Mutating a nanobody against a Spirochaetota FHA domain-containing protein

The target was an FHA domain-containing protein from Spirochaetota, possibly just one domain of it.

Target sequence: MSKEFKFPDNVFLEIAKGSGTGKKFPLTEKSMSIGRAQDCTVTIESEFISRRHAQIVFRCGHFTIIDLASRNKTKVNGHSHLEKNLKHLDIIAIGDTELVFNWPDQESYTREYLSPDEKNPH

Starting nanobody (VHH), numbered sequentially along the chain: QVQLVESGGGLVQTGDSLRLSCAASGRTSSINIMGWFRQAPGKERELVAAINWNAGNTYYADFAKGRFTISRDNAKNMLYLRMSSLKPEDTAVYYCAARTFTGEGGRLLLEDYWGQGTQVTVSS

Structure prediction before any mutation:
Amino acid sequence: MSKEFKFPDNVFLEIAKGSGTGKKFPLTEKSMSIGRAQDCTVTIESEFISRRHAQIVFRCGHFTIIDLASRNKTKVNGHSHLEKNLKHLDIIAIGDTELVFNWPDQESYTREYLSPDEKNPH
Amino acid sequence: QVQLVESGGGLVQTGDSLRLSCAASGRTSSINIMGWFRQAPGKERELVAAINWNAGNTYYADFAKGRFTISRDNAKNMLYLRMSSLKPEDTAVYYCAARTFTGEGGRLLLEDYWGQGTQVTVSS
């Protein structure tokens, strides 16, 4: 029987630096885009942000940020990544903007839905 | 679909240089990022280097900086990795990888494609 990962409640991004500081974006879909383009789920106006800069996907009990071949790269906690599983309070830097990933119940979710191997995927 | 074929691996000595090649075929117009990964026995597969296919920006693992150079030839759909100052710890199977973005609107489907790998062995 395949394991199902319930999509978690109360997960959001918050702009902590840059245009729109303080704005929150609930993460309510399994795949959500971030970029300057108006049709992105998380739209941020900045010339330093690609039209489609990054995408956050929910898979196997994790939210993963994925760089979409951006011009200025996607950083998590100061380091550039092609993709990275996000932890509560991780700082995502794109261009001149910083977003904080918020999943307050992540420890409880991880304990309930993930085995030890699944808690630290690469 | 995208097919990737690596070549250029082999047995070399510490300090040698080697160039890996990867030929991409199929639906290559959708390729957005290409890169090299490696996997040594008993270790997890790790990124070596990647390149934004259109813009040309590069990413390098710390161990590769200053020794390895990724490059591409978009007209020939070729990806290259020039490795210099090789060490025994560089011994691994090296994989070419491509990532495509497809879809409409603000949601993109990401698909990854992998080659079969080419063995690089660096003797002391």
């Amino acid at each position: 029987m395949s394991k199902e990962f319930k999509f978690p409640d109360n997960v959001f991004l918050e702009i902590a630096k840059g245009s729109g500081t303080g704005k929150k974006f609930p993460l309510t879909e399994k795949s959500m885009s971030i970029g300057r383009a108006q049709d992105c789920t998380v739209t941020i106006e900045s010339e330093f942000i690609s039209r489609r800069h990054a995408q956050i996907v929910f898979r196997c009990g994790h939210f993963t940020i994925i760089d979409l071949a951006s011009r200025n790269k996607t950083k998590v906690n100061g380091h550039s990544h092609l993709e990275k599983n996000l932890k509560h309070l991780d700082i995502i830097a794109i261009g001149d903007t910083e977003l904080v990933f918020n999943w307050p119940d992540q420890e409880s979710y991880t304990r309930e839905y993930l085995s030890p191997d699944e808690k630290n995927p690469h | 679909q995208v097919q990737l074929v690596e070549s250029g691996g082999g047995l070399v000595q510490t300090g040698d240089s080697l160039r890996l090649s990867c030929a991409a075929s199929g639906r290559t117009s959708s390729i957005n990022i290409m890169g090299w990964f490696r996997q040594a026995p008993g270790k997890e597969r790790e990124l070596v280097a990647a390149i934004n296919w259109n813009a040309g920006n590069t990413y390098y693992a710390d161990f590769a900086k200053g020794r390895f150079t990724i490059s591409r030839d978009n007209a020939k759909n070729m990806l290259y990795l020039r490795m210099s100052s090789l060490k025994p710890e560089d011994t691994a199977v090296y994989y070419c990888a491509a990532r495509t973005f497809t879809g409409e609107g603000g949601r993109l489907l990401l698909e990854d494609y992998w080659g079969q790998g080419t063995q690089v062995t660096v003797s002391s």

Every structure and every effect on binding described here was predicted by computer, not measured.

Variant 1. The mutation R99L was made in CDR3 of the starting design, where the binder's R99 formed a salt bridge with E83 on a target strand. Under R99L, predicted binding to the target was far worse, and the starting design remained the incumbent, the best design so far. The variant could not be placed on the target with any certainty. Leucine is shorter than arginine and has no charge to offer a glutamate, so the loss of the salt bridge was the likely cause.

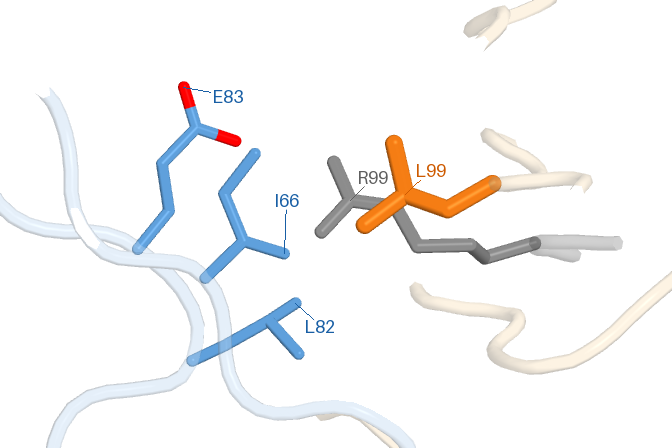
R99L is shown beside target residues I66, L82 and E83, with the old side chain in gray, the new one in orange and the target's residues in blue. In every panel, a dashed line is a polar contact in that particular model; the text follows the consensus of the predictions, so the two can differ.

Variant 2. The binder was changed by Y59W in CDR2, where the tyrosine hydrogen-bonded to the target's D67 and lay against its K73, S80 and L82. What followed was a predicted enhancement of binding, and this variant became the incumbent. W59 kept the contacts with K73, S80 and L82, rested against D67 and H81, and hydrogen-bonded to the H81 backbone. The broader indole ring probably covered this mostly loop-built surface more fully, repaying the loss of the tyrosine's bond to D67.

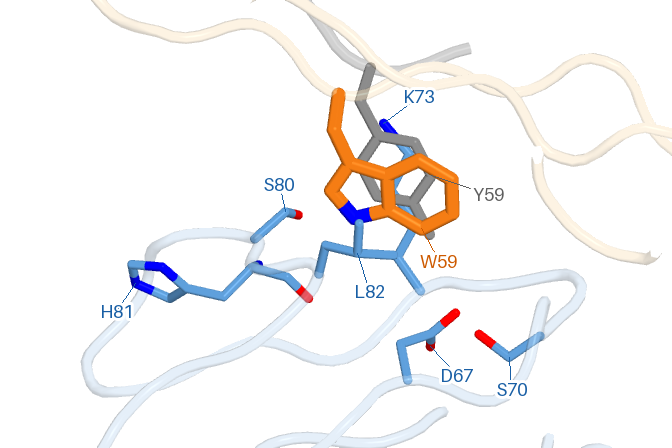
Y59W is shown among target residues D67, K73, S80, H81 and L82.

Variant 3. R107W replaced a CDR3 arginine that rested against S31 on a target strand. Its predicted effect was much weaker binding, so the Y59W incumbent stayed. No reliable bound arrangement emerged, and the modest contact with S31 hardly explained so large a drop. A rigid, bulky ring may not have fitted where a flexible chain did, or the positive charge may have been useful near the target's acidic E29 and D39.

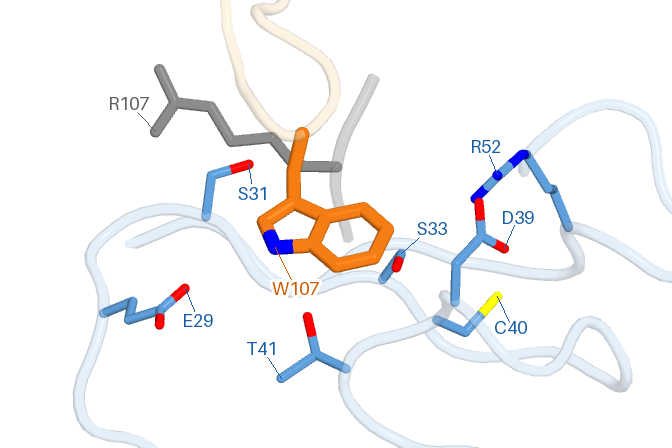
R107W is shown with target residues E29, S31, S33, D39 and R52.

Variant 4. W59H put a histidine in place of the CDR2 tryptophan, which touched the target's D67, K73, S80, H81 and L82 and bonded to the H81 backbone. For W59H, computed binding was far lower, and the incumbent kept its tryptophan. The position of this variant on the target was left uncertain. Histidine is aromatic and can donate a hydrogen bond, but it is smaller and more polar than tyrosine or tryptophan. The site appeared to need a broad ring surface.

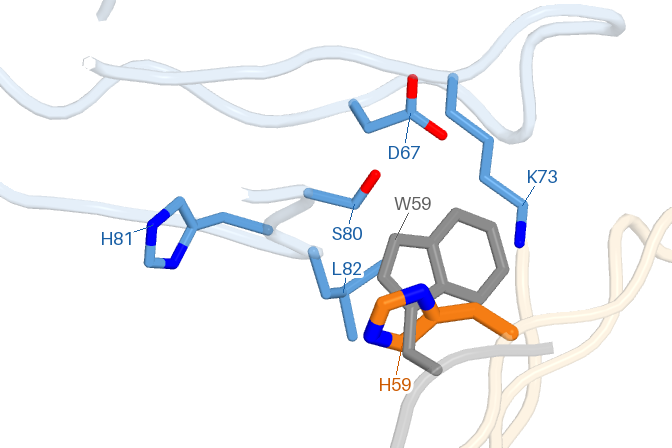
W59H is shown among target residues D67, K73, S80, H81 and L82.

Variant 5. L108F altered a CDR3 leucine whose side chain lay against the target's R52 and L68 while its backbone hydrogen-bonded to the target's Q55. Under L108F, binding was predicted to be far worse, and the incumbent was unchanged. The modelling gave no dependable complex. Both residues are hydrophobic, which pointed to size or shape: a flat phenyl ring may have been too large for the space and pushed the backbone away from Q55.

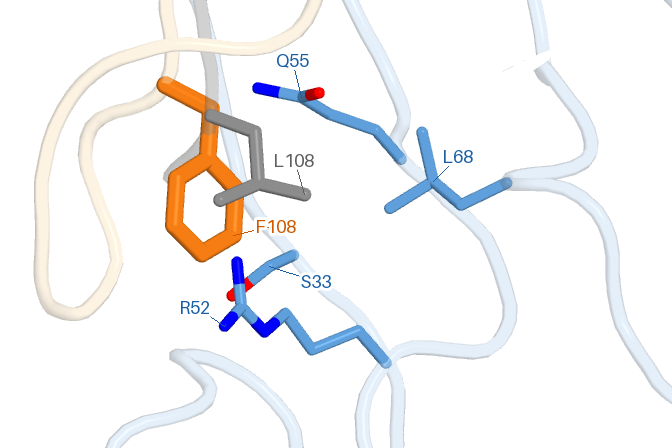
L108F is shown with target residues S33, R52, Q55 and L68.

Variant 6. The same leucine, with its contacts to the target's R52, L68 and Q55, was changed by L108I. Predicted binding was enhanced, making Y59W + L108I the incumbent. I108 preserved those interactions and also fitted against Q55. Elsewhere, the binder's R107 left the target's S31, and the binder's E104 came close to the like-charged target residue D39. Isoleucine matches leucine in size but branches nearer the backbone, and that shape probably suited the site well enough to outweigh these costs.

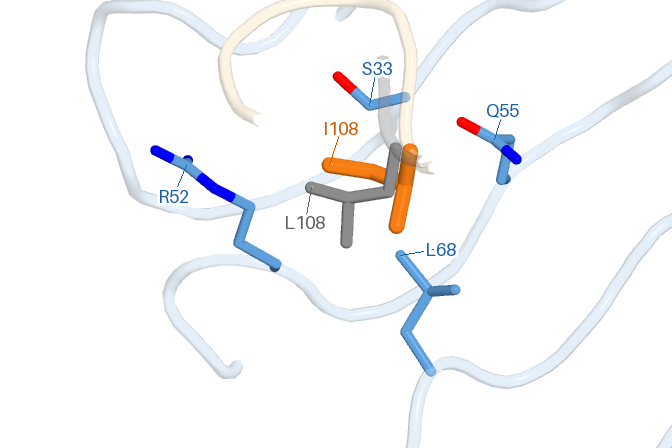
L108I is shown with target residues S33, R52, Q55 and L68.

Variant 7. N52Y + W59V + F101M changed CDR2 and CDR3 together. The binder's N52 had touched the target's A69 and hydrogen-bonded to the backbone of A69 and S70. W59 had covered the target's D67, K73 and S80 to L82, and F101 had leaned on its L68 and A69. The predicted effect was much weaker binding, and none of the mutations was kept. No trustworthy placement was found. Shrinking W59 was a plausible cause, given the histidine result, but the added bulk at 52 or the missing ring at 101 could also have contributed.

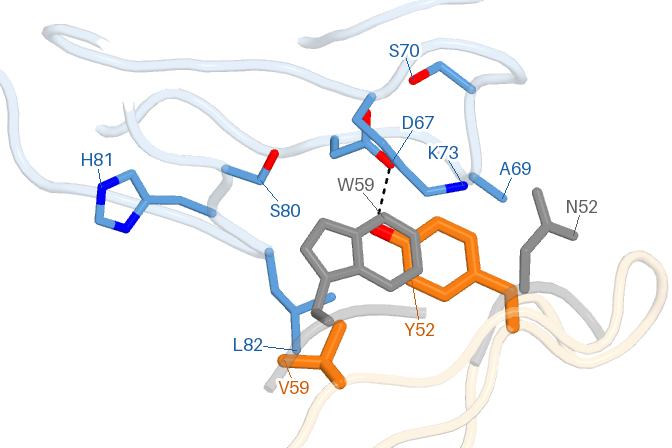
N52Y + W59V is shown with target residues D67, A69, S70, K73, S80, H81 and L82.

Variant 8. N57Y replaced a CDR2 asparagine that hydrogen-bonded to the backbone of the target's S70 and lay against its K73. For N57Y, modelled binding was lower, and the incumbent held. Y57 retained both interactions, added hydrogen bonds to D67 and S70, and pressed against S70. These contacts did not explain the decline. Fitting a large ring beside the loop may have carried a cost, and extra hydrogen bonds need not help, since polar groups must shed water to form them.

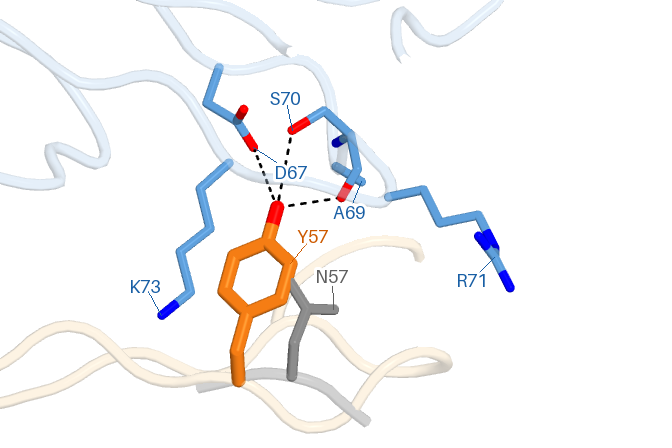
N57Y is shown with target residues D67, S70, R71 and K73.

Variant 9. N52S + A55N + L109I combined CDR2 mutations with one in CDR3. The binder's N52 had touched the target's A69 and bonded to the backbone of A69 and S70, its A55 had only grazed the target's R71, and its L109 had no consistent target contact. Under this combination, predicted binding was better, and the new incumbent carried all three mutations along with Y59W + L108I. S52 merely brushed A69, but N55 now bonded to the S70 backbone and the binder's N57 gained a bond to the R71 backbone. I109 stayed out of steady contact. The binder's E104 no longer sat close to the target's D39, although the backbone of the binder's G105 lost a hydrogen bond to D39. The rearranged CDR2 bonds and the relief of charge repulsion may both have helped, but no single mutation could be credited.

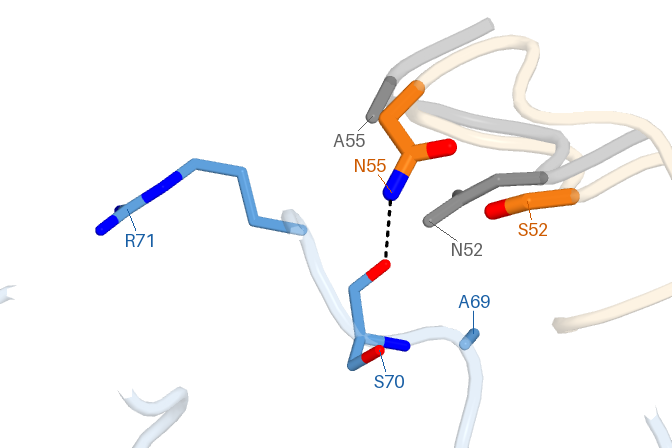
N52S + A55N is shown beside target residues A69, S70 and R71.

Variant 10. The binder was changed by A50I in CDR2, where the alanine made only glancing contact with the target's L82. What followed was a large predicted impairment of binding, and the incumbent retained A50. I50 did settle against L82, and the binder's N55 gained a bond to the target's A69 backbone, but W59 lost its own contact with L82. The larger side chain probably competed with the tryptophan for the same surface, so an apparent gain in hydrophobic contact disturbed a more valuable one.

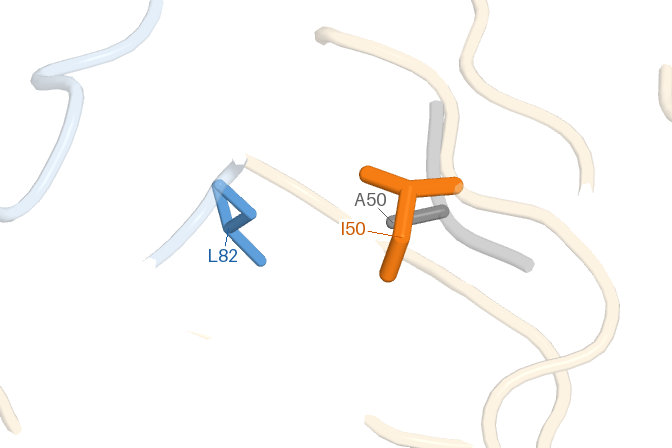
A50I is shown beside target residue L82.

Variant 11. N57D altered the CDR2 asparagine that now bonded to the backbone of the target's S70 and R71 and lay against its K73. The computed effect was much weaker binding, and the incumbent stood. D57 only skimmed those residues, while the binder's N55 lost its bond to S70 and W59 lost contact with the target's D67. Aspartate has nearly the shape of asparagine, but its side chain cannot donate a hydrogen bond and would repel backbone carbonyl oxygens. That probably mattered more than any attraction to the positive R71 and K73.

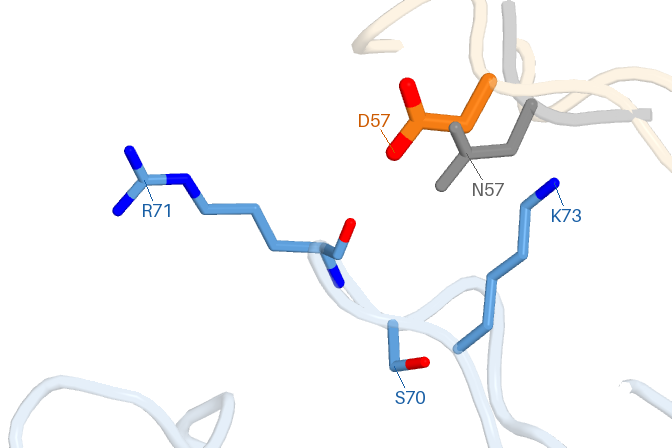
N57D is shown with target residues S70, R71 and K73.

Variant 12. F101H exchanged the CDR3 phenylalanine that rested on the target's loop residues L68 and A69. For F101H, computed binding was lower, and F101 stayed in the incumbent. H101 made no lasting contact with the target. Leucine and alanine side chains offer only nonpolar surface, so a smaller, more polar ring probably had little to gain by leaving water for this patch.

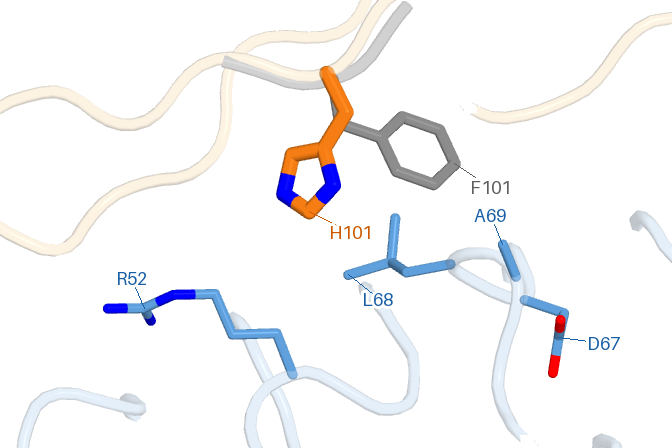
F101H is shown with target residues R52, D67, L68 and A69.

Variant 13. S52D replaced the CDR2 serine that lightly touched the target's A69. Under S52D, binding was predicted to be far worse, and the serine was kept. D52 touched A69 just as lightly, but the binder's N55 and N57 both lost their bonds to the target's S70 backbone. W59 also parted from the target's D67, and the binder's E104 again approached the target's D39. Since the neutral asparagine and serine had both been accommodated here, the negative charge was the likely problem, unsettling the neighboring hydrogen bonds.

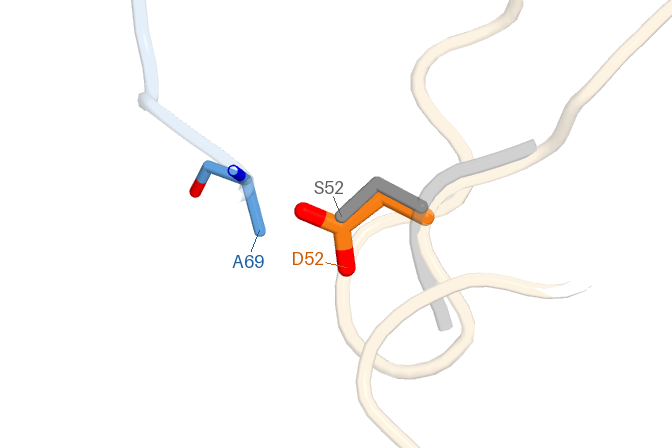
S52D is shown beside target residue A69.

Variant 14. The binder was changed by N54T, at a CDR2 position with no regular target contact. There was essentially no net effect on predicted binding, and the incumbent was not replaced. T54 came just within reach of the target's A69. The position seemed to lie at the rim of the interface, where one small polar side chain could stand in for another.

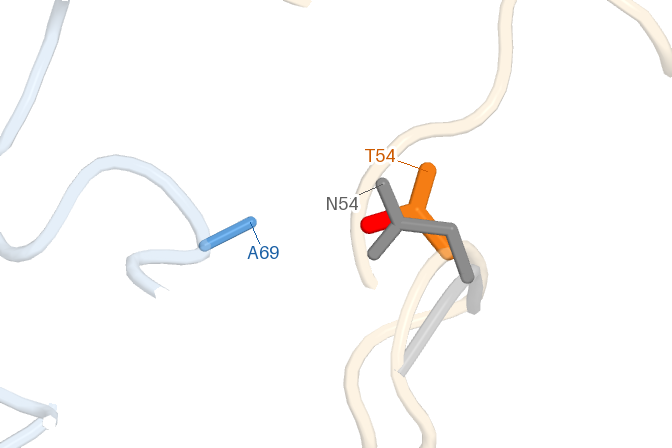
N54T is shown beside target residue A69.

Variant 15. T58A trimmed a CDR2 threonine whose backbone hydrogen-bonded to the target's K73. Binding was predicted to be neither appreciably stronger nor weaker, so the incumbent kept T58. A58 made the same backbone bond. Because the interaction ran through the main chain, the threonine's hydroxyl and extra methyl group were apparently dispensable.

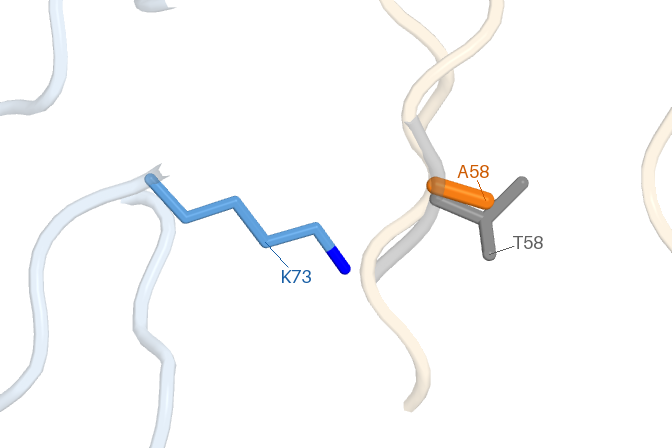
T58A is shown beside target residue K73.

Variant 16. F101N substituted asparagine for the CDR3 phenylalanine lying against the target's L68 and A69. For F101N, modelled binding was lower, and the incumbent remained. N101 held no steady contact with the target. The binder's I108 lost its backbone bond to the target's Q55 while gaining contact with its S33, and the binder's N55 added a bond to the target's A69 backbone. As with histidine, a polar residue seemed a poor match for the nonpolar patch, and its effects appeared to spread along CDR3.

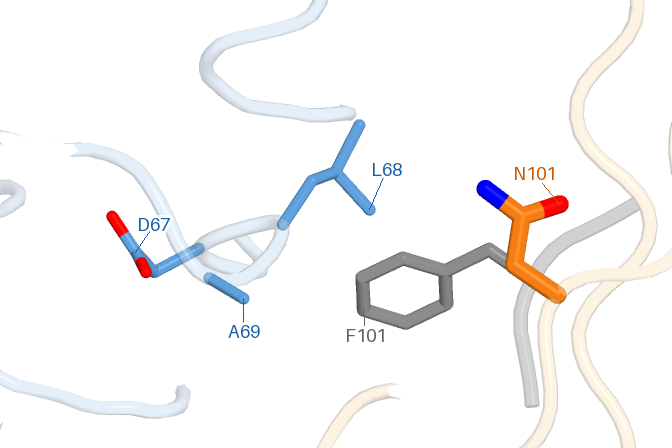
F101N is shown with target residues D67, L68 and A69.

Variant 17. N55T + N57Y + W59Y altered the middle and end of CDR2. The binder's N55 had bonded to the target's S70 backbone, N57 had bonded to the S70 and R71 backbone and touched K73, and W59 had spanned the target's D67, K73, S80, H81 and L82. Under these mutations, predicted binding was far worse, and none was adopted. T55 and Y57 both lay against R71 without the backbone bonds. Y59 hydrogen-bonded to D67 and touched K73 and L82, but not S80 or H81. Tyrosine had already fared worse than N57 and W59 in separate comparisons, so both swaps probably contributed, while the share of N55T could not be isolated.

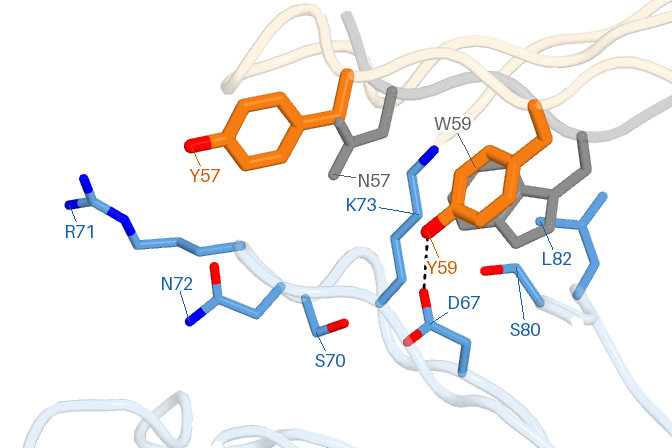
N57Y + W59Y is shown with target residues D67, S70, R71, K73, S80 and L82.

The best design overall was variant 9, which differed from the start by N52S + A55N + Y59W + L108I + L109I. It was predicted to bind far better than the starting nanobody, and its interface was modelled with confidence.

Final sequence: QVQLVESGGGLVQTGDSLRLSCAASGRTSSINIMGWFRQAPGKERELVAAISWNNGNTWYADFAKGRFTISRDNAKNMLYLRMSSLKPEDTAVYYCAARTFTGEGGRIILEDYWGQGTQVTVSS

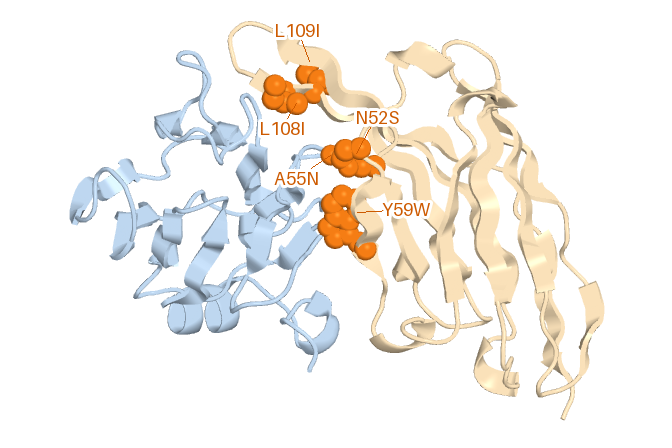
The whole final complex is shown with the target in pale blue, the binder in pale orange and the side chains that differ from the start as orange spheres.

The predictions favored a binder that met this target with both CDR2 and CDR3. In CDR2, they favored tryptophan at 59, spread across the target's D67, K73 and S80 to L82, with a small alanine at 50 to leave it room. Asparagines at 55 and 57 supplied hydrogen bonds to the target's S70 and R71 backbone, alongside a small, neutral residue at 52, although the choices at 52 and 55 were introduced only as part of a combination. Position 58 contributed through its backbone, and both it and position 54 tolerated a modest substitution.

In CDR3, the predictions favored arginine at 99 for the target's E83, phenylalanine at 101 for its L68 and A69, and isoleucine at 108 against its R52 and L68, with a backbone bond to its Q55. The binder's L110 and, in CDR1, I33 added nonpolar contacts with the target's I66 and A69 respectively, but neither was varied. The predictions argued against removing the charge at 99, placing a negative charge at 52 or 57, using a smaller ring at 59 or a polar residue at 101, and adding bulk at 50, 57, 107 or 108.